# Mutating a helical minibinder against a group II intron maturase domain

The starting design is a 73-residue minibinder with three helices. Its first helix lies along a largely hydrophobic, helical face of the target, a group II intron maturase-specific domain-containing protein from Bacillota (possibly a single domain of it). All structures here are models, and the effects on binding are predicted from them rather than measured.

Target sequence: MREIRKRNKLYSLEELADIMNPILRGWANYFIKFCASEARKILDFVNLTLVRFIRFKYKTVKRSKAKAFRYLVRMAKAQPNLFYHWQMGIRPTIG

Starting binder: PAAHIDIFLALITLVVDEVIRQGKARPPRPRLSRAEKERIMDEASRRVQKKLGMSDAAMRRVRAAQYRAQYGQ

The predicted pose of the binder on its target:
């Protein structure tokens, strides 16, 4: 049985968040202040890049954007504060 | 603000790509070191600057504006 943290050959989503959160914190506040009408669309792009990371990380969802997106939705429900833009309410949702 | 959007989208994409690349090129590890995280950020920043044809001065101005927004200026 593979566990996400113990048997994965790629870095964890938590490690990616550690790198991305300083970036997200600075840029999200900028977009909210200066590009408010576009801010959600811009920050939602981050969720698409996370789907790509998920597809690369997990063989079972590599060929399906829909399955990878659903996995990311489950992660965001379980850890709604993992990424800064999720804390702001910009989470992947089924829709 | 349009230039800032392009910089952000490129930076996010390149950071994710570099983390993927790092994981493929080496044995699995539970955590990236601080130095490795800094190297990833430095490389992504250089690639953004090159991709968008920005001078060092232009890149510094963008970062200053982002910093001001982060601290409510």
């Amino acid at each position: 049985m593979r566990e996400i943290r113990k048997r994965n050959k790629l870095y964890s989503l938590e490690e990616l968040a550690d790198i991305m959160n300083p970036i997200l914190r600075g840029w999200a506040n900028y977009f909210i202040k200066f590009c408010a009408s576009e801010a959600r669309k811009i920050l939602d792009f981050v969720n698409l890049t996370l789907v790509r990371f998920i597809r690369f990380k997990y063989k079972t969802v590599k060929r399906s954007k829909a399955k990878a997106f659903r996995y990311l939705v489950r992660m965001a429900k379980a850890q709604p504060n993992l990424f800064y833009h999720w804390q702001m309410g910009i989470r992947p949702t089924i829709g | 603000p349009a230039a800032h959007i392009d910089i952000f989208l490129a930076l996010i994409t390149l950071v994710v790509d570099e983390v993927i690349r790092q994981g493929k090129a080496r044995p699995p590890r539970p955590r990236l070191s601080r130095a490795e995280k800094e190297r990833i950020m430095d490389e992504a920043s250089r690639r953004v600057q090159k991709k968008l044809g920005m001078s060092d001065a232009a890149m510094r101005r963008v970062r200053a504006a982002q910093y001001r927004a982060q601290y409510g200026q």

Along binder helix 1, Phe8 sits among the target's Leu24, Trp27, Phe31, Ile42, Leu43 and Val46. Farther on, binder Ile12, Val16, Val19 and Ile20 cover a stretch that includes target Met20, Leu16 and Phe53. Helix 2 meets target Asp18, Ile19 and Ile23, while helix 3 rests around target Trp27. Each step mutates the template, meaning the best binder so far.

## Step 1: histidine in place of Phe8, valine in place of Lys37

Predicted affinity is far lower, and the variant cannot be placed reliably on the target. Histidine brings a polar ring to the hydrophobic pocket around target Trp27 and Phe31, while valine cannot keep the lysine's salt bridge to target Asp18. Either mutation could be responsible.

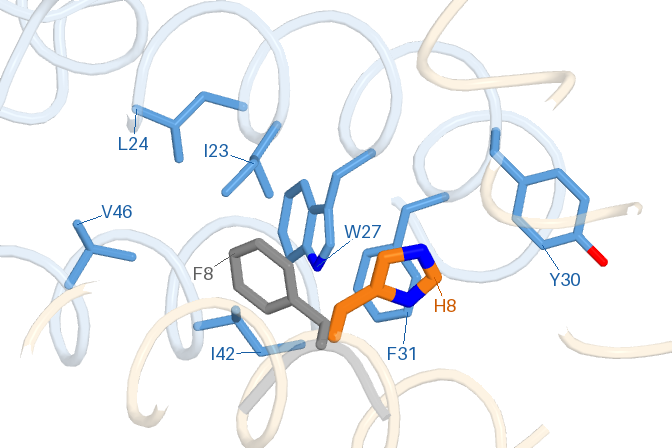
Histidine in place of Phe8 near target Trp27, Phe31 and Ile42, with the old side chain gray, the new one orange and target residues blue. Throughout, dashed lines are the polar contacts of just the one model drawn; the description keeps to bonds found in a majority of the models.

## Step 2: lysine in place of Val15, leucine in place of Gly23

This variant is expected to be a weaker binder. Both original residues only graze the target. The leucine now packs against target Leu16, and the lysine brushes target Ile23. The pose also shifts: despite some gains elsewhere, binder His4 and Ile7 lose target Trp27, which may outweigh the added packing.

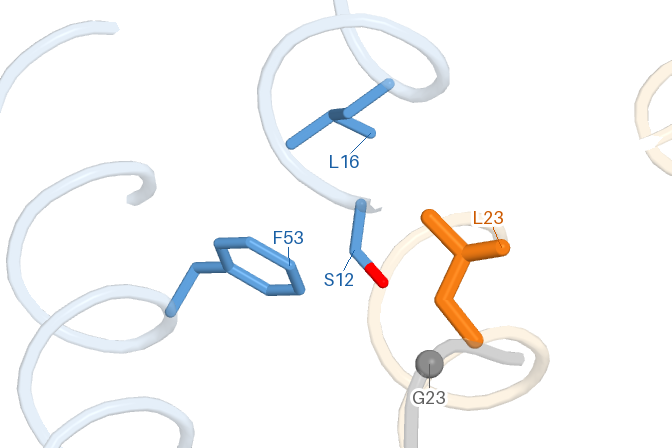
Leucine in place of Gly23 near target Ser12, Leu16 and Phe53, with the old binder overlaid on the new pose.

## Step 3: valine in place of Leu11

Predicted affinity drops. The leucine makes only light contact with target Ile23 and Trp27, yet with valine no dependable pose emerges. The contacts do not explain this well, though valine's lower helix propensity may contribute.

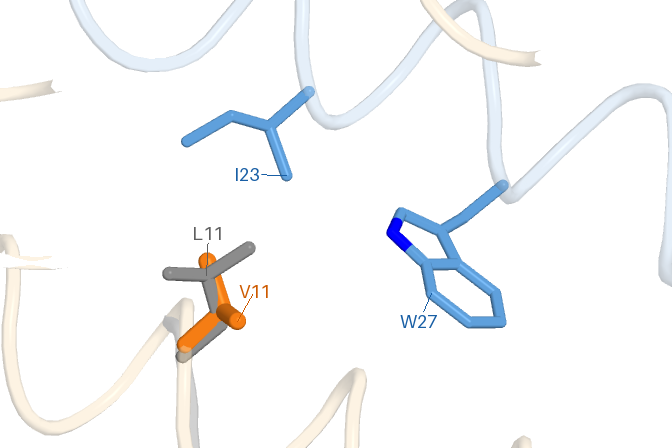
Valine in place of Leu11, beside target Ile23 and Trp27.

## Step 4: methionine in place of Ile5, asparagine in place of Gln70

Predicted affinity is about the same, so the template stays. Methionine takes over the packing against target Phe31 and Ile42, and asparagine remains against target Arg25 and Gly26. Each mutation preserves both the general chemistry and the partners of the original.

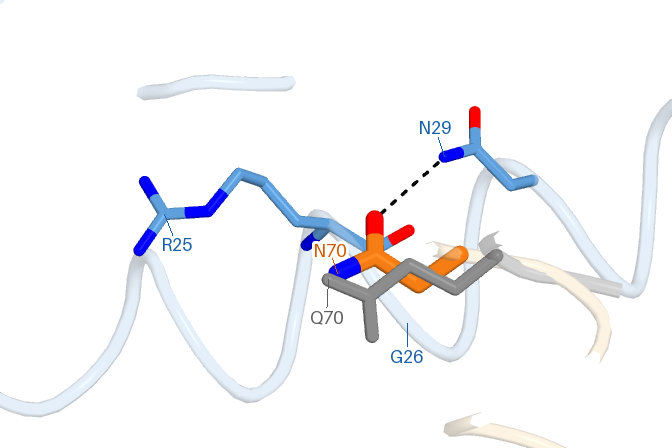
Asparagine in place of Gln70, near target Arg25, Gly26 and Asn29.

## Step 5: aspartate in place of Gly23

The mutation leaves predicted affinity essentially unchanged and is not kept. Where glycine skims the target loop from Lys9 to Tyr11, aspartate reaches target Phe56 and forms a salt bridge with target Lys57. That bridge may only repay the cost of taking the charges out of water.

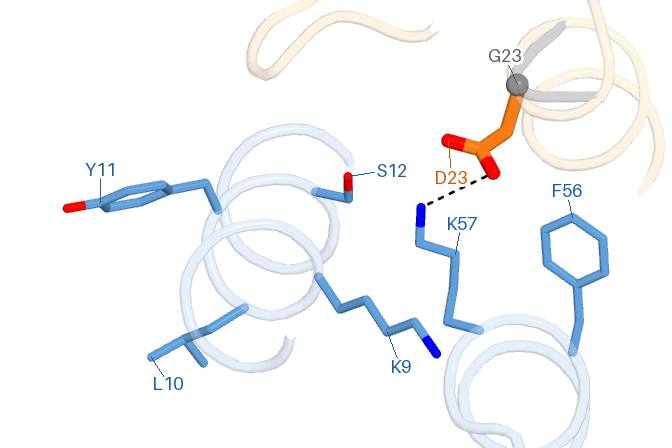
Aspartate in place of Gly23, with target Lys9 to Ser12, Phe56 and Lys57.

## Step 6: leucine in place of Arg31, asparagine in place of Gln73

This variant is expected to bind about as well as the template, which is retained. Binder position 31 loses its backbone hydrogen bond to target Glu15, but binder Leu32 gains packing there, perhaps in compensation. Binder Val16 comes off target Phe53, and position 73 gives up a marginal contact with target Lys33.

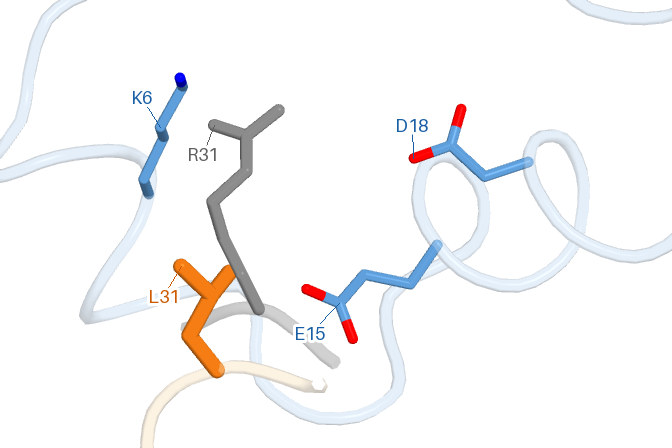
Leucine in place of Arg31, near target Lys6, Glu15 and Asp18.

## Step 7: isoleucine in place of Val19, glutamate in place of Lys37

The prediction is a weaker binder, with no trustworthy pose. In the template, Val19 packs against target Tyr11 and Leu16, and Lys37 pairs with target Asp18. Glutamate would probably repel that aspartate, and isoleucine might crowd its site, but the two effects cannot be separated.

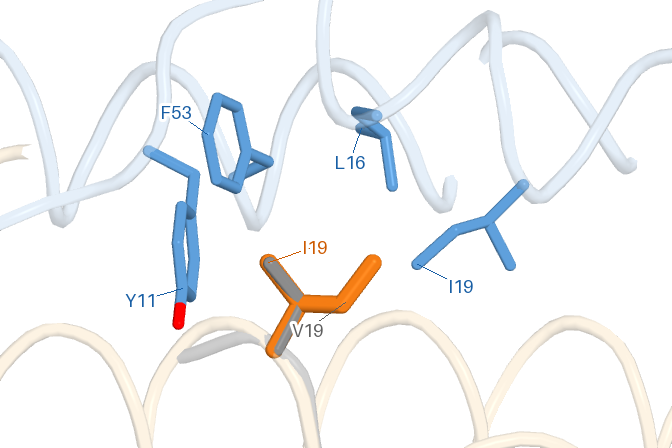
Isoleucine in place of Val19, among target Tyr11, Leu16, Ile19 and Phe53.

## Step 8: leucine in place of Ile5

Predicted affinity holds steady, and the template is unchanged. Leucine keeps target Ile42 but loses target Phe31. Elsewhere, target Glu15 trades a hydrogen bond with binder Arg31 for a salt bridge with binder Lys37. Together with step 4, this suggests that position 5 accepts various hydrophobic side chains of similar size.

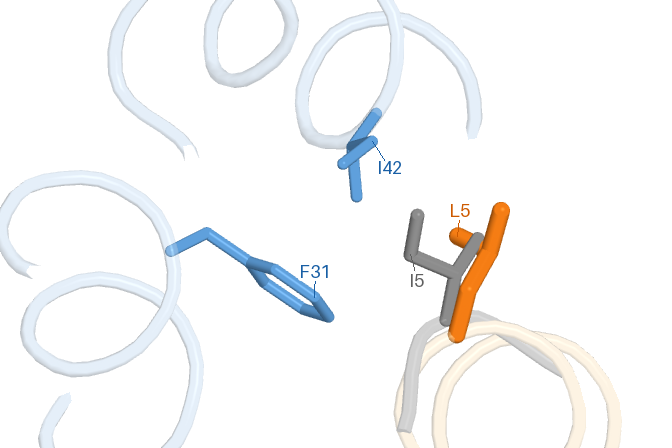
Leucine in place of Ile5, beside target Phe31 and Ile42.

## Step 9: leucine in place of Gln66

Predicted affinity is higher, and this variant becomes the template. Glutamine lies against target Gly26 and Trp27, whereas leucine packs against just the tryptophan. The gain probably comes from better matched chemistry, since leucine can cover an aromatic ring without burying a polar amide.

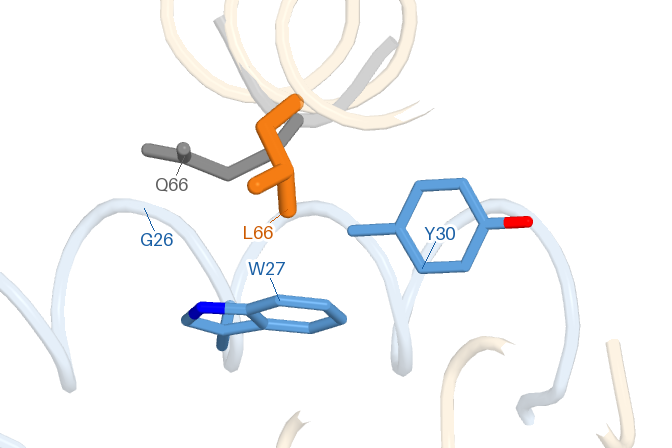
Leucine in place of Gln66, with target Gly26, Trp27 and Tyr30.

## Step 10: glutamine in place of Thr13, tryptophan in place of Val16

A much weaker binder is expected, and its placement is uncertain. The threonine only grazes target Phe45 and Thr49, but the valine sits directly against target Met20 and Phe53. Tryptophan may be too bulky there, although a cost from glutamine cannot be excluded.

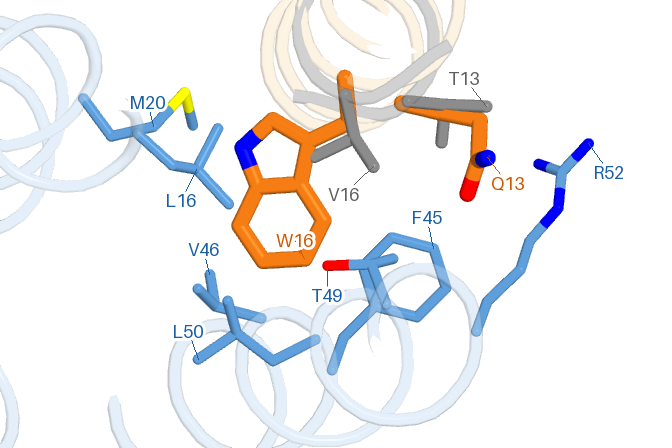
Tryptophan in place of Val16 and glutamine in place of Thr13, near target Leu16, Met20, Phe45 and Thr49.

## Step 11: alanine in place of Pro28, threonine in place of Leu66

The pair lowers predicted affinity. Binder position 28 hardly reaches the target with either residue, while threonine at 66 contacts target Ile23 instead of Trp27. Losing leucine's cover of that ring is a plausible cause, though removing proline could also loosen the binder's loop.

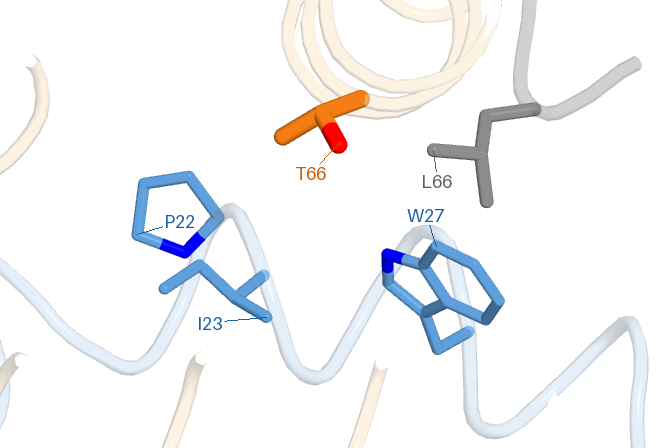
Threonine in place of Leu66 near target Pro22, Ile23 and Trp27, with the old binder overlaid on the new pose.

## Step 12: glutamate in place of Val19

Predicted affinity falls sharply, and the model finds no convincing pose. Valine fits against target Tyr11 and Leu16, so glutamate would likely bury a charge on a mostly nonpolar patch. As this is a lone mutation, the loss can be assigned to position 19.

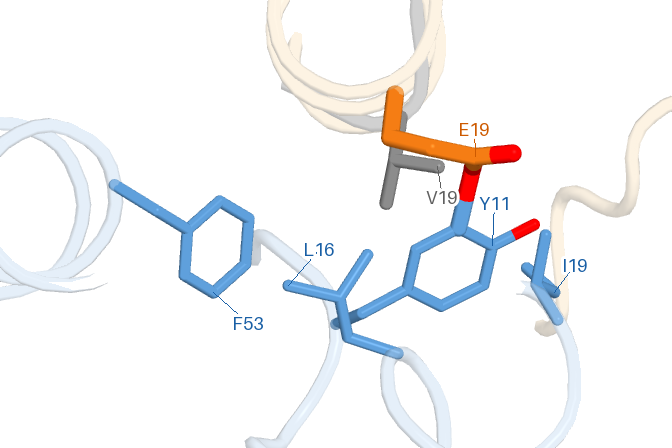
Glutamate in place of Val19, among target Tyr11, Leu16, Ile19 and Phe53.

## Step 13: serine in place of Ile20, valine in place of Ile40

This design is expected to be a far weaker binder. Binder Ile20 spans target Phe53 and Phe56, but serine reaches only Phe53, and binder Phe8 also loses target Leu43. The valine actually improves contact with target Ile19, which makes the small, polar serine the likelier cause.

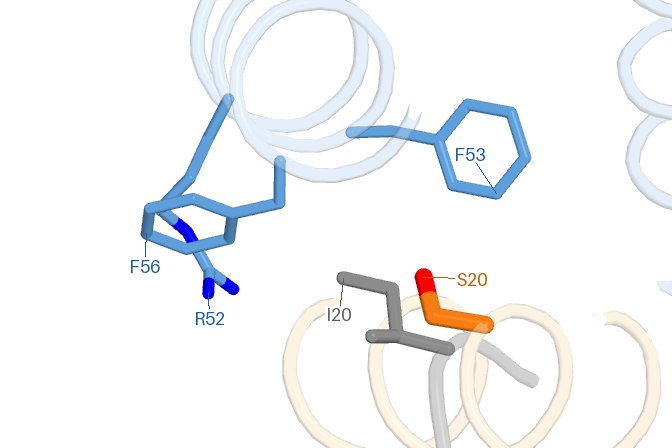
Serine in place of Ile20, beside target Arg52, Phe53 and Phe56.

## Step 14: leucine in place of Phe8

Predicted affinity is lower. Phenylalanine reaches across the target pocket from Ile23 and Leu24 to Ile42, Leu43 and Val46, whereas leucine retains only target Trp27. Some new packing elsewhere does not compensate. Hydrophobicity alone seems insufficient here without the size and shape of the phenyl ring.

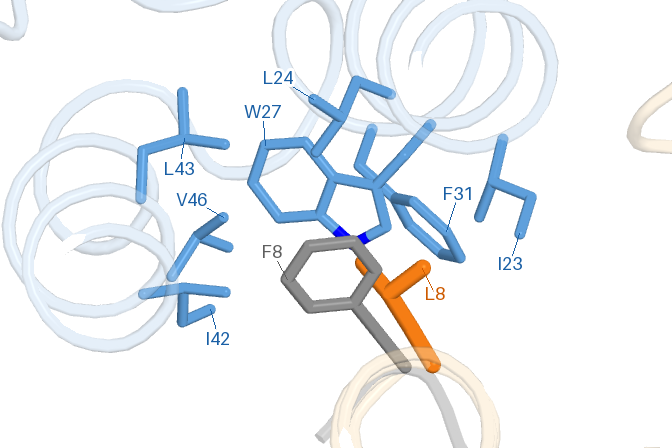
Leucine in place of Phe8, surrounded by target Ile23, Leu24, Trp27, Phe31, Ile42, Leu43 and Val46.

## Step 15: valine in place of Lys24, methionine in place of Arg29

Together these are expected to give a weaker binder. The lysine lies against target Phe56 and the arginine against target Tyr11, while their replacements merely skim the target loop from Lys9 to Tyr11. Long charged side chains can pack usefully against aromatic rings, and that may be what is lost.

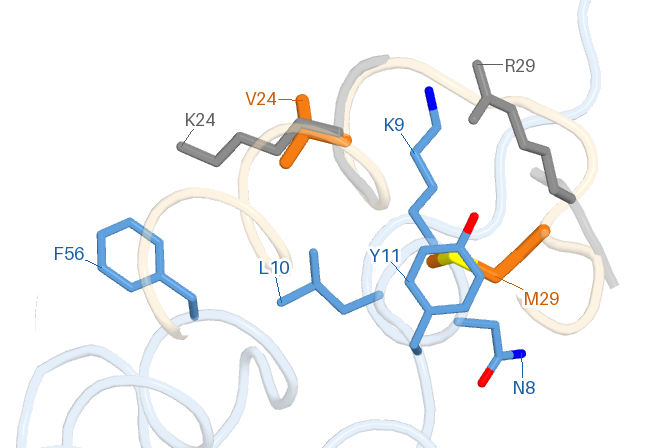
Valine in place of Lys24 and methionine in place of Arg29, with target Asn8 to Tyr11 and Phe56.

## Step 16: methionine in place of Gln70

There is no appreciable change in predicted affinity, so the mutation is not carried forward. Glutamine brushes target Arg25, and methionine packs against target Pro22 instead. As in step 4, binder position 70 appears tolerant.

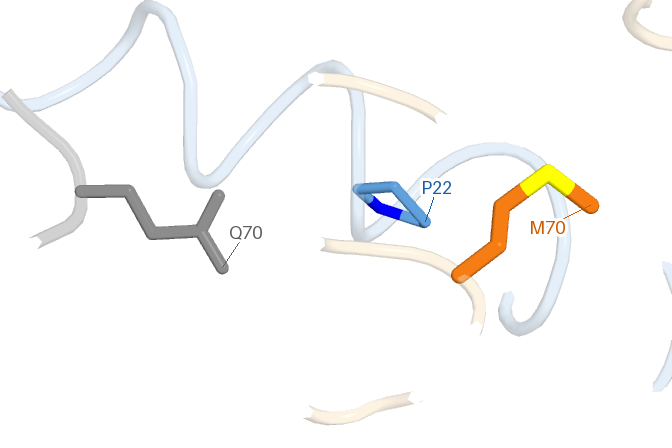
Methionine in place of Gln70 beside target Pro22, with the old binder overlaid on the new pose.

## Step 17: methionine in place of Ile12, arginine in place of Met41

Predicted affinity is far higher, and both mutations are kept. Binder position 12 switches from target Met20 and Thr49 to Ile23 and Val46, while binder Val16 picks up Thr49. The arginine keeps the old methionine's contact with target Ile23, adds Ile19 and Pro22, and hydrogen bonds to the backbone of target Asp18 and Ile19. Binder Ile40 also settles against Ile19. A more flexible hydrophobic residue and a new polar anchor could both help, but neither is tested alone.

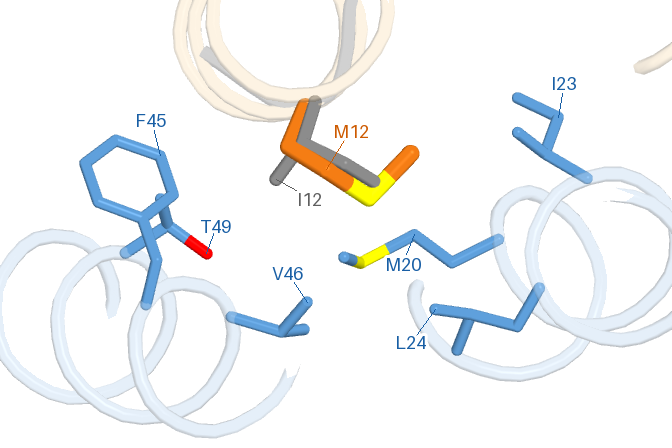
Methionine in place of Ile12, among target Met20, Ile23, Val46 and Thr49.

## The resulting design and what the target wants

The best design overall carries methionine in place of Ile12, arginine in place of Met41 and leucine in place of Gln66. It is expected to be a much stronger binder than the starting design, and its interface is modelled with confidence.

Final binder: PAAHIDIFLALMTLVVDEVIRQGKARPPRPRLSRAEKERIRDEASRRVQKKLGMSDAAMRRVRAALYRAQYGQ

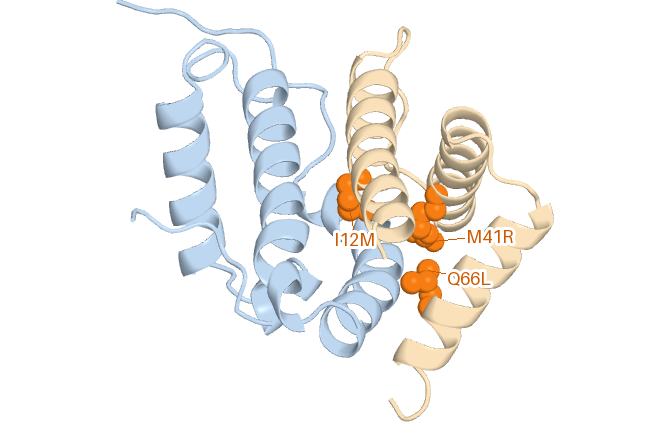
The whole final complex, with the target pale blue, the binder pale orange and side chains that differ from the start as orange spheres.

The predictions favor a hydrophobic stripe along binder helix 1: phenylalanine at 8 in the pocket by target Trp27 and Phe31, compact valines at 16 and 19, and isoleucine at 20 across target Phe53 and Phe56. They also favor leucine at binder position 66 against target Trp27, and methionine at 12 combined with arginine at 41 around target Ile23. Binder Leu11 is worth retaining, as is probably the salt bridge from binder Lys37 to target Asp18. Binder positions 5 and 70 leave room for variation.

The predictions argue against shrinking binder position 8 or putting a negative charge at 19. On the less direct evidence of paired mutations, they also disfavor a bulky ring at 16, a small polar residue at 20, and removal of the long charged side chains at 24 and 29.